# Nanobody variants against a Streptomyces head-to-tail stopper

An aspartate sits at the centre of this site on the Streptomyces head-to-tail stopper, on a strand it shares with a phenylalanine and two threonines. The binder is a nanobody that meets this surface with both its CDR loops and its framework.

Target sequence, possibly one domain of the protein: MTSVLRIERLRCEDPQDSLTDEIMIQANGRQVWPPSGSFSLSTGTEVPMRVDVPFDGEVNVQLFDEEDIGPDDRLNGVVISEGDTNGQETFDITGPDWHYILTYRVKSLDF

Starting nanobody: QWQLVESGGGLVQAGGSLRLSCTASGFTLIIDAMGWYRQTAGNEREWVALISRDGTTKYADSVKGRFTISRDNAKNTVYLQMNSLKPEDTAVYYCTAQVVLRPGLYRRYWGQGTPVTVSS

A model of the two together, with the target as the first chain:
């Protein structure tokens, strides 16, 4: 069964760094947002988006903070299963010093 | 079967206090985080507070200093102590839990909501 994940919003409640994070979202190991580079988020930044990711079974969604020095930091992620969410869902992506809220939905494509 | 059951909502005058509770039952998996969102008519749910499995707490700016989240792991229960309530705190409060299905795989669950009304 094919499903489509739509990532609709990312909100920063607390960045990993004291000022901003340079965020990238990957789905199944491929960057899906922003289209290239990274996007700066600080406390209170809320970014609407429309990222559609077709998938079967599961999709692994990961947040990364691009670092000027060293490798990019993985901020945690979620594996989202197929099957309709029946509206929007949220997931709190948290770590010791950070908190992001991911808003998404899933629709199954039944023909 | 999994469920989240909220209690403690009601009508209170501005400046008053309420304590919400939410119990997770039917549960065999690790709850990574529990928390509270709130919603007014015509708006999306708004995050209020979160408590991680290790006891770390986080709060929305609009409630810092007035609300306190706590967790009783033995009872799988989270509490929201709401002090110095304001009319703008009026909302339906939803309990939520993020359950670890396996490493890297999470699912979010919602309670049915408990209404809170703060009158002038």
């Amino acid at each position: 069964m094919t499903s489509v994940l739509r990532i609709e919003r990312l909100r920063c409640e607390d960045p990993q760094d004291s000022l901003t994070d340079e965020i990238m979202i990957q789905a199944n190991g491929r960057q899906v947002w922003p289209p290239s580079g990274s996007f700066s988020l600080s406390t209170g930044t809320e970014v609407p988006m429309r990222v559609d990711v077709p998938f079967d079974g599961e999709v692994n969604v990961q947040l990364f903070d691009e670092e000027d020095i060293g490798p990019d930091d993985r901020l945690n992620g979620v594996v989202i299963s197929e099957g309709d969410t029946n509206g929007q869902e949220t997931f709190d992506i948290t770590g010791p010093d950070w908190h992001y809220i991911l808003t998404y939905r899933v629709k199954s494509l039944d023909f | 079967q999994w469920q989240l059951v909220e209690s403690g909502g009601g009508l209170v005058q501005a400046g008053g206090s309420l304590r919400l509770s939410c119990t997770a039952s039917g549960f065999t998996l690790i709850i990574d985080a529990m928390g509270w969102y709130r919603q007014t008519a015509g708006n999306e749910r708004e995050w209020v507070a979160l408590i991680s499995r290790d006891g770390t707490t986080k709060y929305a700016d609009s409630v810092k200093g007035r609300f306190t989240i706590s967790r009783d792991n033995a009872k799988n229960t989270v509490y929201l102590q709401m002090n110095s309530l304001k009319p703008e705190d009026t909302a339906v409060y939803y309990c939520t839990a993020q359950v670890v299905l396996r490493p890297g795989l999470y699912r979010r669950y919602w309670g049915q909501g408990t209404p809170v009304t703060v009158s002038s």

All structures and effects on binding are computer predictions, with nothing measured. Residues are numbered sequentially along each chain rather than by an antibody scheme. Each variant is made from, and compared with, the best design so far.

## Arg108Tyr

Arg108, in the binder's CDR3, forms a salt bridge with target Asp92, hydrogen-bonds to Thr90 and rests against Thr90 and Phe91. Swapping it for tyrosine is predicted to weaken binding greatly, so arginine stays. The variant cannot be placed reliably on the target, leaving its contacts unknown. A rigid ring may be unable to follow the path that a flexible polar chain takes along this strand.

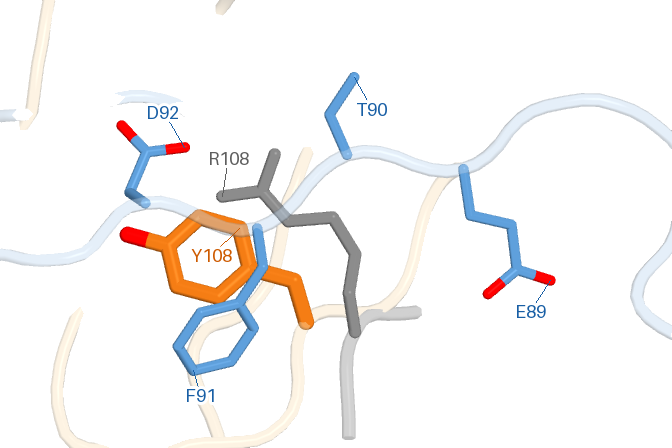
Arg108Tyr, with the old side chain in gray, the new one in orange, and target Glu89, Thr90, Phe91 and Asp92 in blue. Throughout, dashed lines are the polar contacts of just the one model drawn; some don't hold up in repeat predictions, and the text doesn't count them.

## Leu50Val

Leu50 of the binder's CDR2 lies against target Asp92. With valine here, predicted binding is sharply reduced, and the swap is dropped. No trustworthy model of the complex emerges. Valine is shorter and branches nearer the backbone, so it probably cannot fill the space that leucine occupies.

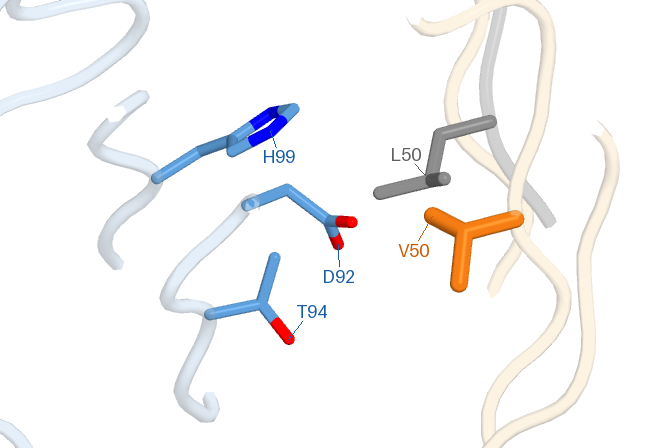
Leu50Val beside target Asp92, Thr94 and His99.

## Ala33Leu/Thr56Asn

Neither Ala33 in the binder's CDR1 nor Thr56 in its CDR2 makes lasting contact with the target. Together, the swaps are predicted to boost binding substantially, and this becomes the best design so far.

Leu33 grazes target Asp92 and Thr94, while Asn56 hydrogen-bonds to the backbone of target Pro96. Nearby, binder Lys58 gains hydrogen bonds to the backbone of target Gly95 and Trp98. The pair may seat CDR2 better against this turn of the target, though neither swap can be credited alone.

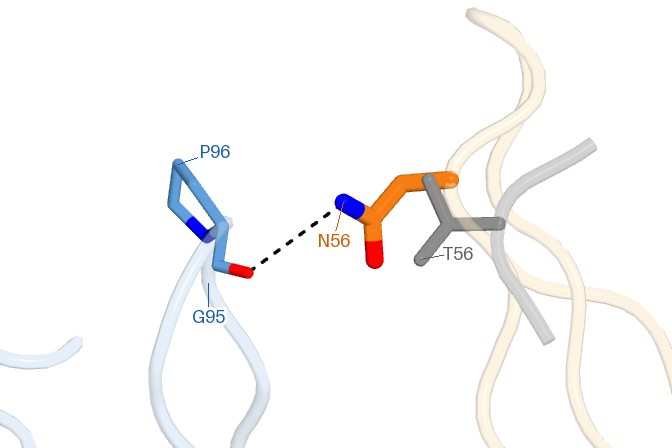
Thr56Asn with target Gly95 and Pro96.

## Arg107Met

Binder Arg107, in CDR3, makes a salt bridge with target Glu58 and a hydrogen bond to Ser81. Predicted binding is essentially unchanged with methionine, and arginine is retained. Met107 only brushes target Val79 and Ser81. The lost polar contacts apparently contribute little net benefit, perhaps because water competes for them.

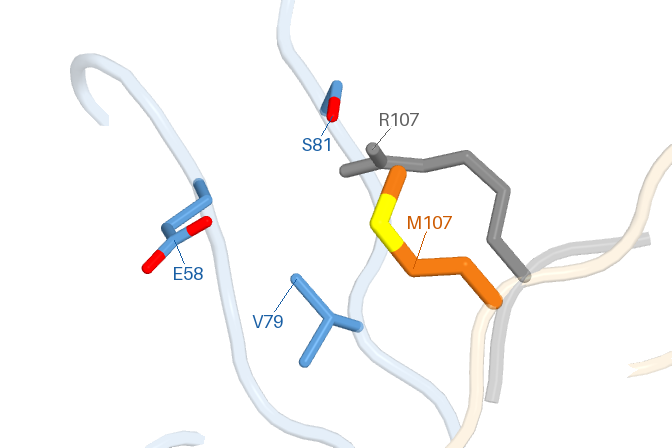
Arg107Met near target Glu58, Val79 and Ser81.

## Leu50Ile

Isoleucine replaces the binder leucine that sits against target Asp92. The swap is predicted to diminish binding and is not kept. Ile50 leans on target His99 instead, and binder Lys58 loses its hydrogen bond to the backbone of target Trp98. Because the two side chains match in size and are both nonpolar, the position of the branch is the likely cause.

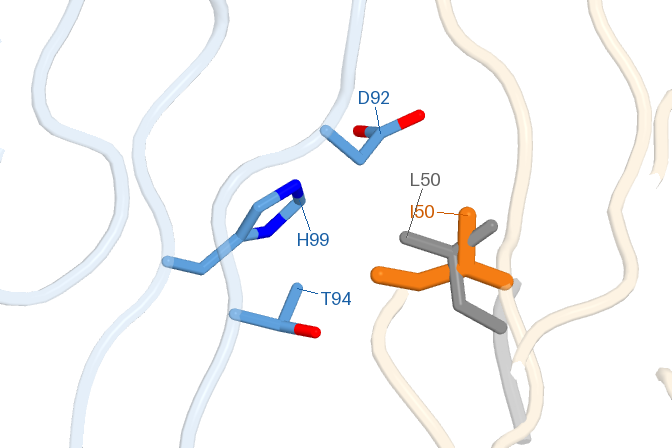
Leu50Ile among target Asp92, Thr94 and His99.

## Asn56Met/Gln98Ile

Binder Asn56 hydrogen-bonds to the backbone of target Pro96. Binder Gln98, in CDR3, touches target Phe91 and hydrogen-bonds to the backbone of Asp92. Replacing both is predicted to weaken binding severely, so both amides remain.

The modelled complex is too uncertain to show new contacts. Neither replacement can reproduce an amide's hydrogen bonds, which could leave target backbone groups without partners, but the two effects cannot be separated.

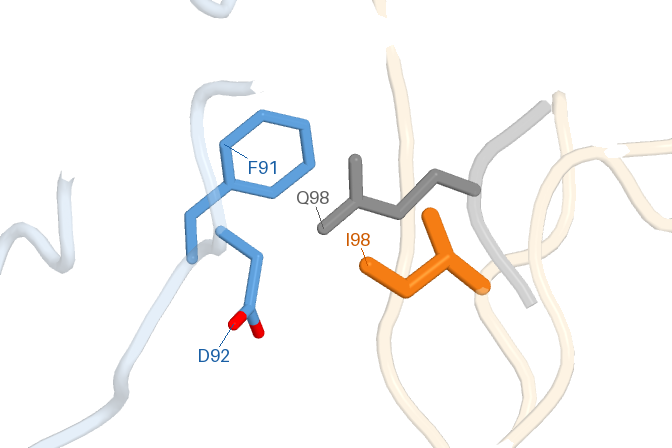
Gln98Ile next to target Phe91 and Asp92.

## Leu33Tyr

Leu33 in the binder's CDR1 makes only glancing contact with target Asp92 and Thr94. Tyrosine is predicted to strengthen binding and joins the best design so far.

Tyr33 lies against target Thr94 and hydrogen-bonds to its backbone. Elsewhere, binder Tyr37 and Gln98 settle against target Thr90 and Asp92 respectively, and binder Lys58 adds a hydrogen bond to the backbone of target Pro96. The ring probably spans a gap that leucine leaves, bringing a hydroxyl within reach of the target's main chain.

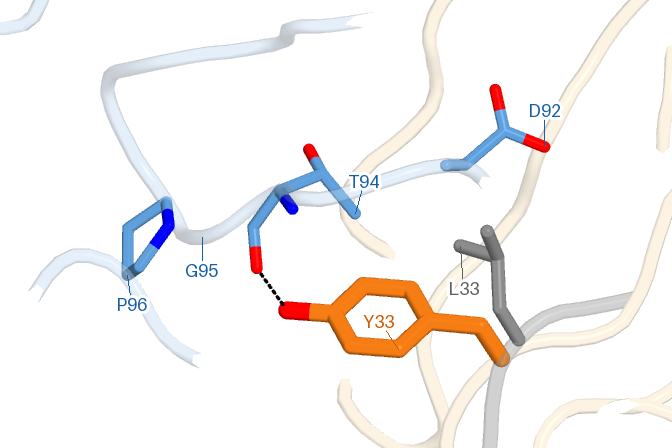
Leu33Tyr with target Asp92, Thr94, Gly95 and Pro96.

## Leu50Gln

Binder Leu50 now contacts both Asp92 and His99 of the target. Predicted binding is greatly reduced by glutamine, and leucine stays.

Gln50 forms a hydrogen bond to target Thr94. However, binder Lys58 loses its bonds to the backbone of target Gly95 and Pro96, and binder Arg108 loses one to target Thr90. Taken with valine and isoleucine, this suggests that the position needs both leucine's shape and its nonpolar surface.

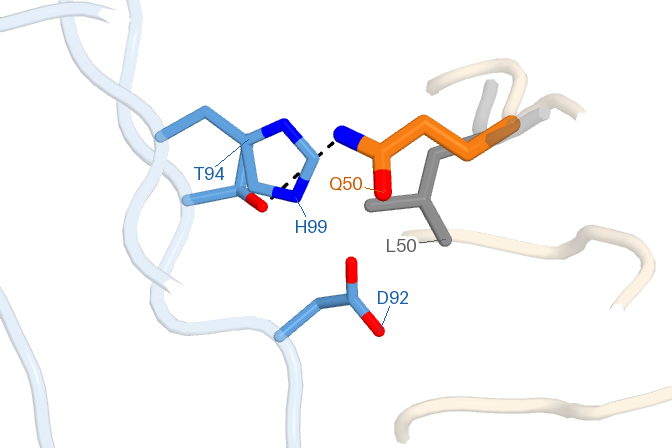
Leu50Gln facing target Asp92, Thr94 and His99.

## Gly104Glu/Arg108Glu

In the binder's CDR3, Gly104 shares a main-chain hydrogen bond with target Gly77. Binder Arg108 hydrogen-bonds to target Thr90, lies along Phe91 and Asp92, and pairs with the aspartate's charge. The two glutamates are predicted to diminish binding markedly, and neither is carried forward.

Glu104 keeps the main-chain bond, touches target Arg74 and Asn76, and forms a salt bridge with Arg74. Glu108 contacts target Phe91 and hydrogen-bonds to the Asp92 backbone, but puts a negative charge close to that aspartate. Binder Lys58, Gln98 and Tyr106 also lose contacts. Repulsion from Asp92 is a plausible cause, although losing glycine's flexibility could matter too.

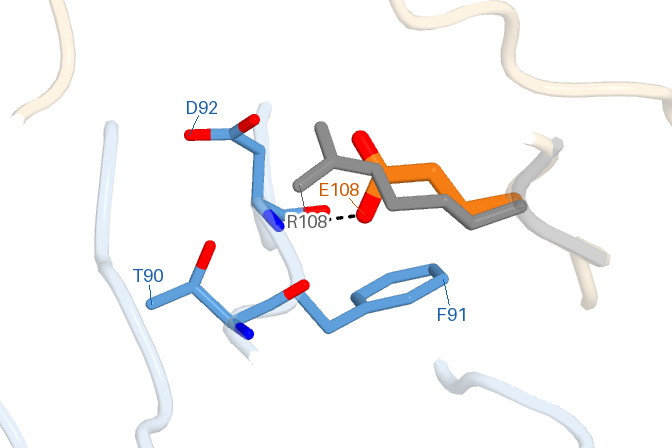
Arg108Glu alongside target Thr90, Phe91 and Asp92.

## Arg107Trp

Tryptophan takes the place of binder Arg107, the salt-bridge partner of target Glu58. This is predicted to weaken binding by a wide margin, and the variant is set aside.

Trp107 rests on target Val79, and binder Leu105 reaches target Gln62. Meanwhile, binder Lys58 and Arg108 lose hydrogen bonds to target Pro96 and Thr90 respectively, and binder Gln98 no longer presses against target Asp92. Since methionine gives up the salt bridge without penalty, the likelier problem is a bulky ring that shifts the binder.

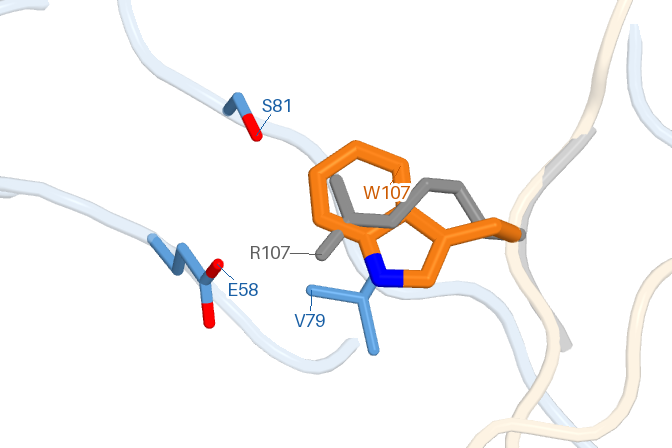
Arg107Trp with target Glu58, Val79 and Ser81.

## Arg108Gln

Binder Arg108 has hydrogen bonds to target Thr90, close contact with Phe91 and Asp92, and a salt bridge to Asp92. Predicted binding is improved with glutamine, making this the best design so far.

Gln108 stays against target Phe91 and hydrogen-bonds to both the backbone and the side chain of Asp92. The gain comes despite some lost packing by binder Tyr37 and Gln98. A neutral amide may fit the aspartate and its backbone more closely than arginine does, and may cost less to remove from water.

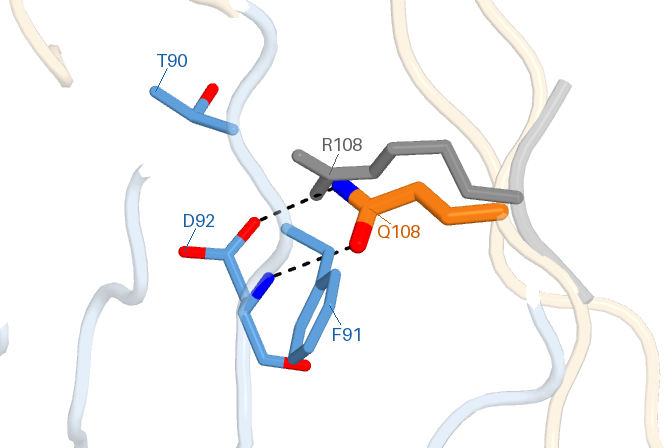
Arg108Gln beside target Thr90, Phe91 and Asp92.

## Gln108Ser

Serine shortens the binder side chain that touches target Phe91 and hydrogen-bonds to Asp92. The swap is predicted to diminish binding, so Gln108 remains. Ser108 still meets Phe91 but makes no hydrogen bond to Asp92, and binder Lys58 loses its bond to the backbone of target Trp98. Serine is polar but probably too short to reach the aspartate.

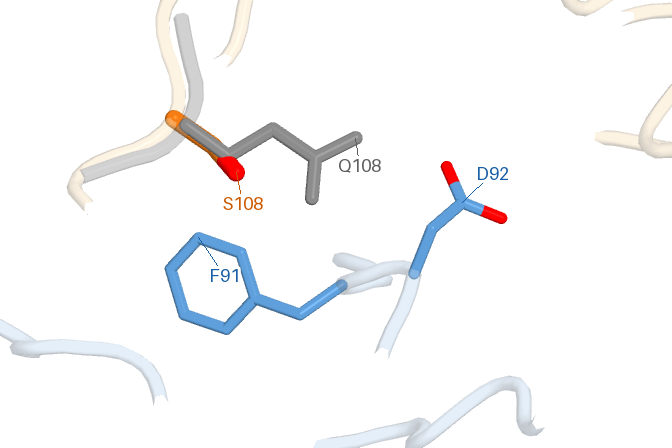
Gln108Ser near target Phe91 and Asp92.

## Asn56Val

In the best design so far, binder Asn56 only skims target Pro96. Valine leaves predicted binding about level, and asparagine is kept. Val56 makes the same light contact, which suggests that an amide is not essential here in the present design.

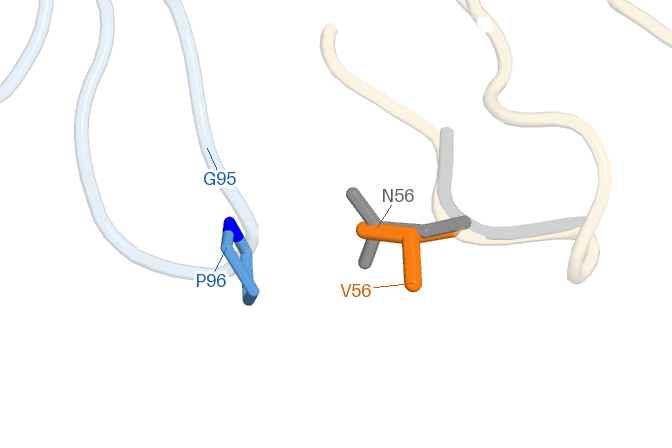
Asn56Val next to target Gly95 and Pro96.

## Gln98Asn

Binder Gln98 hydrogen-bonds to the backbone of target Asp92, and asparagine offers the same amide on a shorter chain. Predicted binding is reduced, and glutamine stays.

Asn98 preserves the bond and binder Tyr33 gains contact with target Gly95, but binder Lys58 lets go of the target Trp98 backbone. Holding the bond with less reach may pull the binder into a less favorable position.

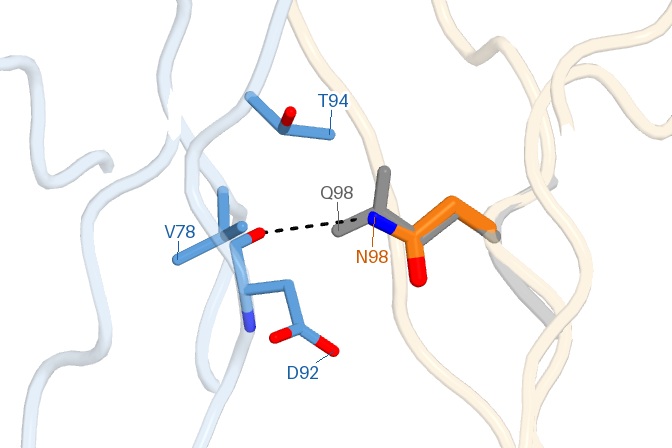
Gln98Asn with target Val78, Asp92 and Thr94.

## Arg107Lys

Binder Arg107 forms a salt bridge with target Glu58, lies over Val79 and hydrogen-bonds to Ser81. Lysine makes no appreciable difference to predicted binding and is not adopted. Lys107 retains only the bond to Ser81. As with methionine, a slender, flexible side chain seems sufficient without the salt bridge.

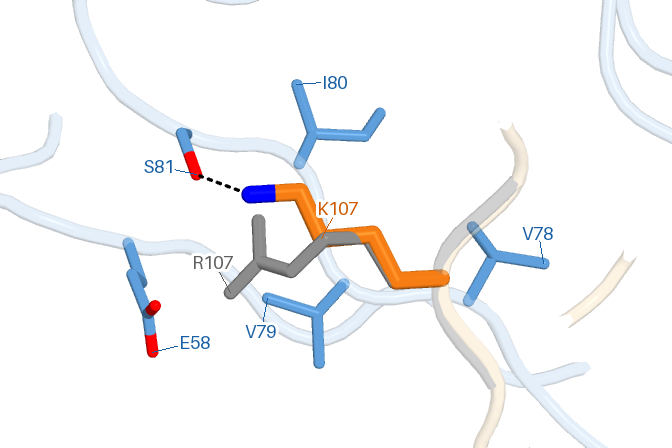
Arg107Lys among target Glu58, Val78, Val79, Ile80 and Ser81.

## Arg102Lys

Arg102 in the binder's CDR3 just reaches target Asn60. Predicted binding is much the same with lysine, so the best design so far stands. Lys102 has no persistent target contact, while binder Tyr33 picks up contact with target Gly95. Position 102 appears peripheral, at least for a swap that preserves charge.

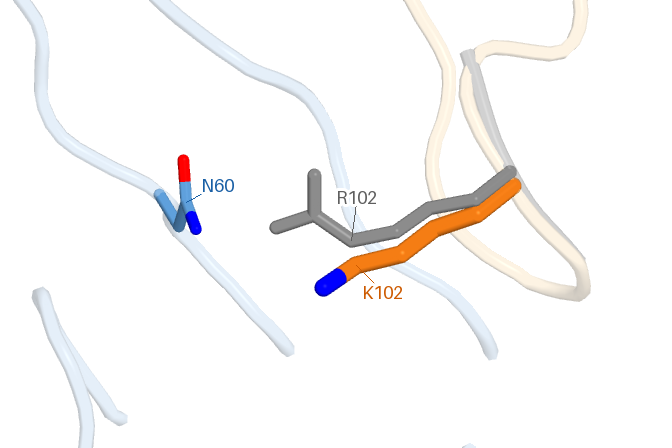
Arg102Lys and target Asn60.

## Leu105Phe/Arg107Glu

Leu105 in the binder's CDR3 nestles against target Asn60, Gly77, Val78 and Val79, while binder Arg107 engages target Glu58, Val79 and Ser81. The combined swaps are predicted to weaken binding and are discarded.

Phe105 trades target Val78 for Gln62, and Glu107 keeps only the hydrogen bond to target Ser81. Added contacts from binder Tyr37, Arg102 and Gln108 do not compensate. The ring may fit less well, or an acid may be unwelcome near target Glu58, but the contacts do not settle which.

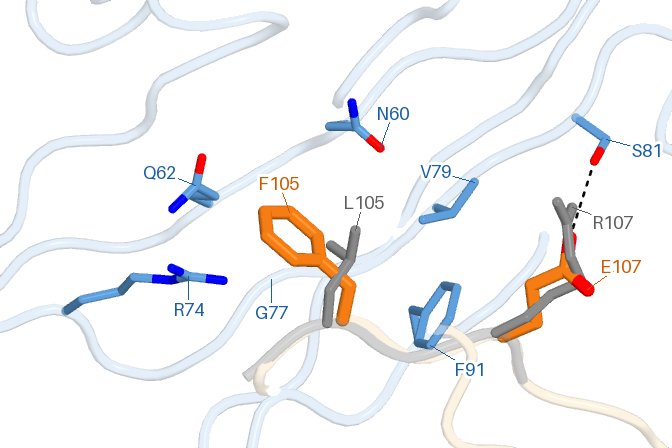
Leu105Phe/Arg107Glu with target Asn60, Gln62, Arg74, Gly77, Val79, Ser81 and Phe91.

## Ala33Tyr/Thr56Asn/Arg108Gln

The best design overall carries these three swaps. Its predicted binding is greatly improved over the start, and its interface is modelled with confidence.

Final nanobody: QWQLVESGGGLVQAGGSLRLSCTASGFTLIIDYMGWYRQTAGNEREWVALISRDGNTKYADSVKGRFTISRDNAKNTVYLQMNSLKPEDTAVYYCTAQVVLRPGLYRQYWGQGTPVTVSS

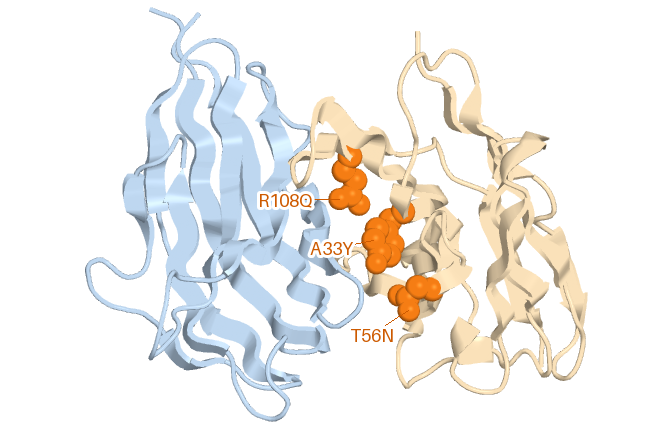
The whole final complex, with the target in pale blue, the binder in pale orange, and binder Tyr33, Asn56 and Gln108 as orange spheres.

## What this target wants from a binder

The predictions favor neutral hydrogen-bonding side chains around target Asp92. Binder Tyr37 bonds to its side chain, Gln98 to its backbone and Gln108 to both. Beside them, binder position 50 prefers leucine, fitted against target Asp92 and His99. At binder position 33, tyrosine covers target Thr94 and, in the final model, bonds to the Gly95 backbone, while binder Lys58 holds the backbone of target Gly95, Pro96 and Trp98.

On one flank, binder Gly104 and Tyr106 pair their main chain with the target strand at Gly77 and Val79, and binder Leu101 and Leu105 cover that valine. On the other, framework Trp47 lies on target Glu13, His99 and Ile101, and framework Glu44 pairs with target Arg9. These flanking roles, like those of Tyr37 and Lys58, rest on modelled contacts rather than on single swaps.

The binder has some freedom at position 56 (asparagine or valine), 102 (arginine or lysine) and 107 (arginine, lysine or methionine). The predictions disfavor valine, isoleucine or glutamine at 50, shorter replacements for the glutamines at 98 and 108, and large aromatic rings at 107 or 108. With less certainty, because the evidence comes from paired swaps, they also argue against a nonpolar residue at 98 and against acids facing target Asp92 or Glu58.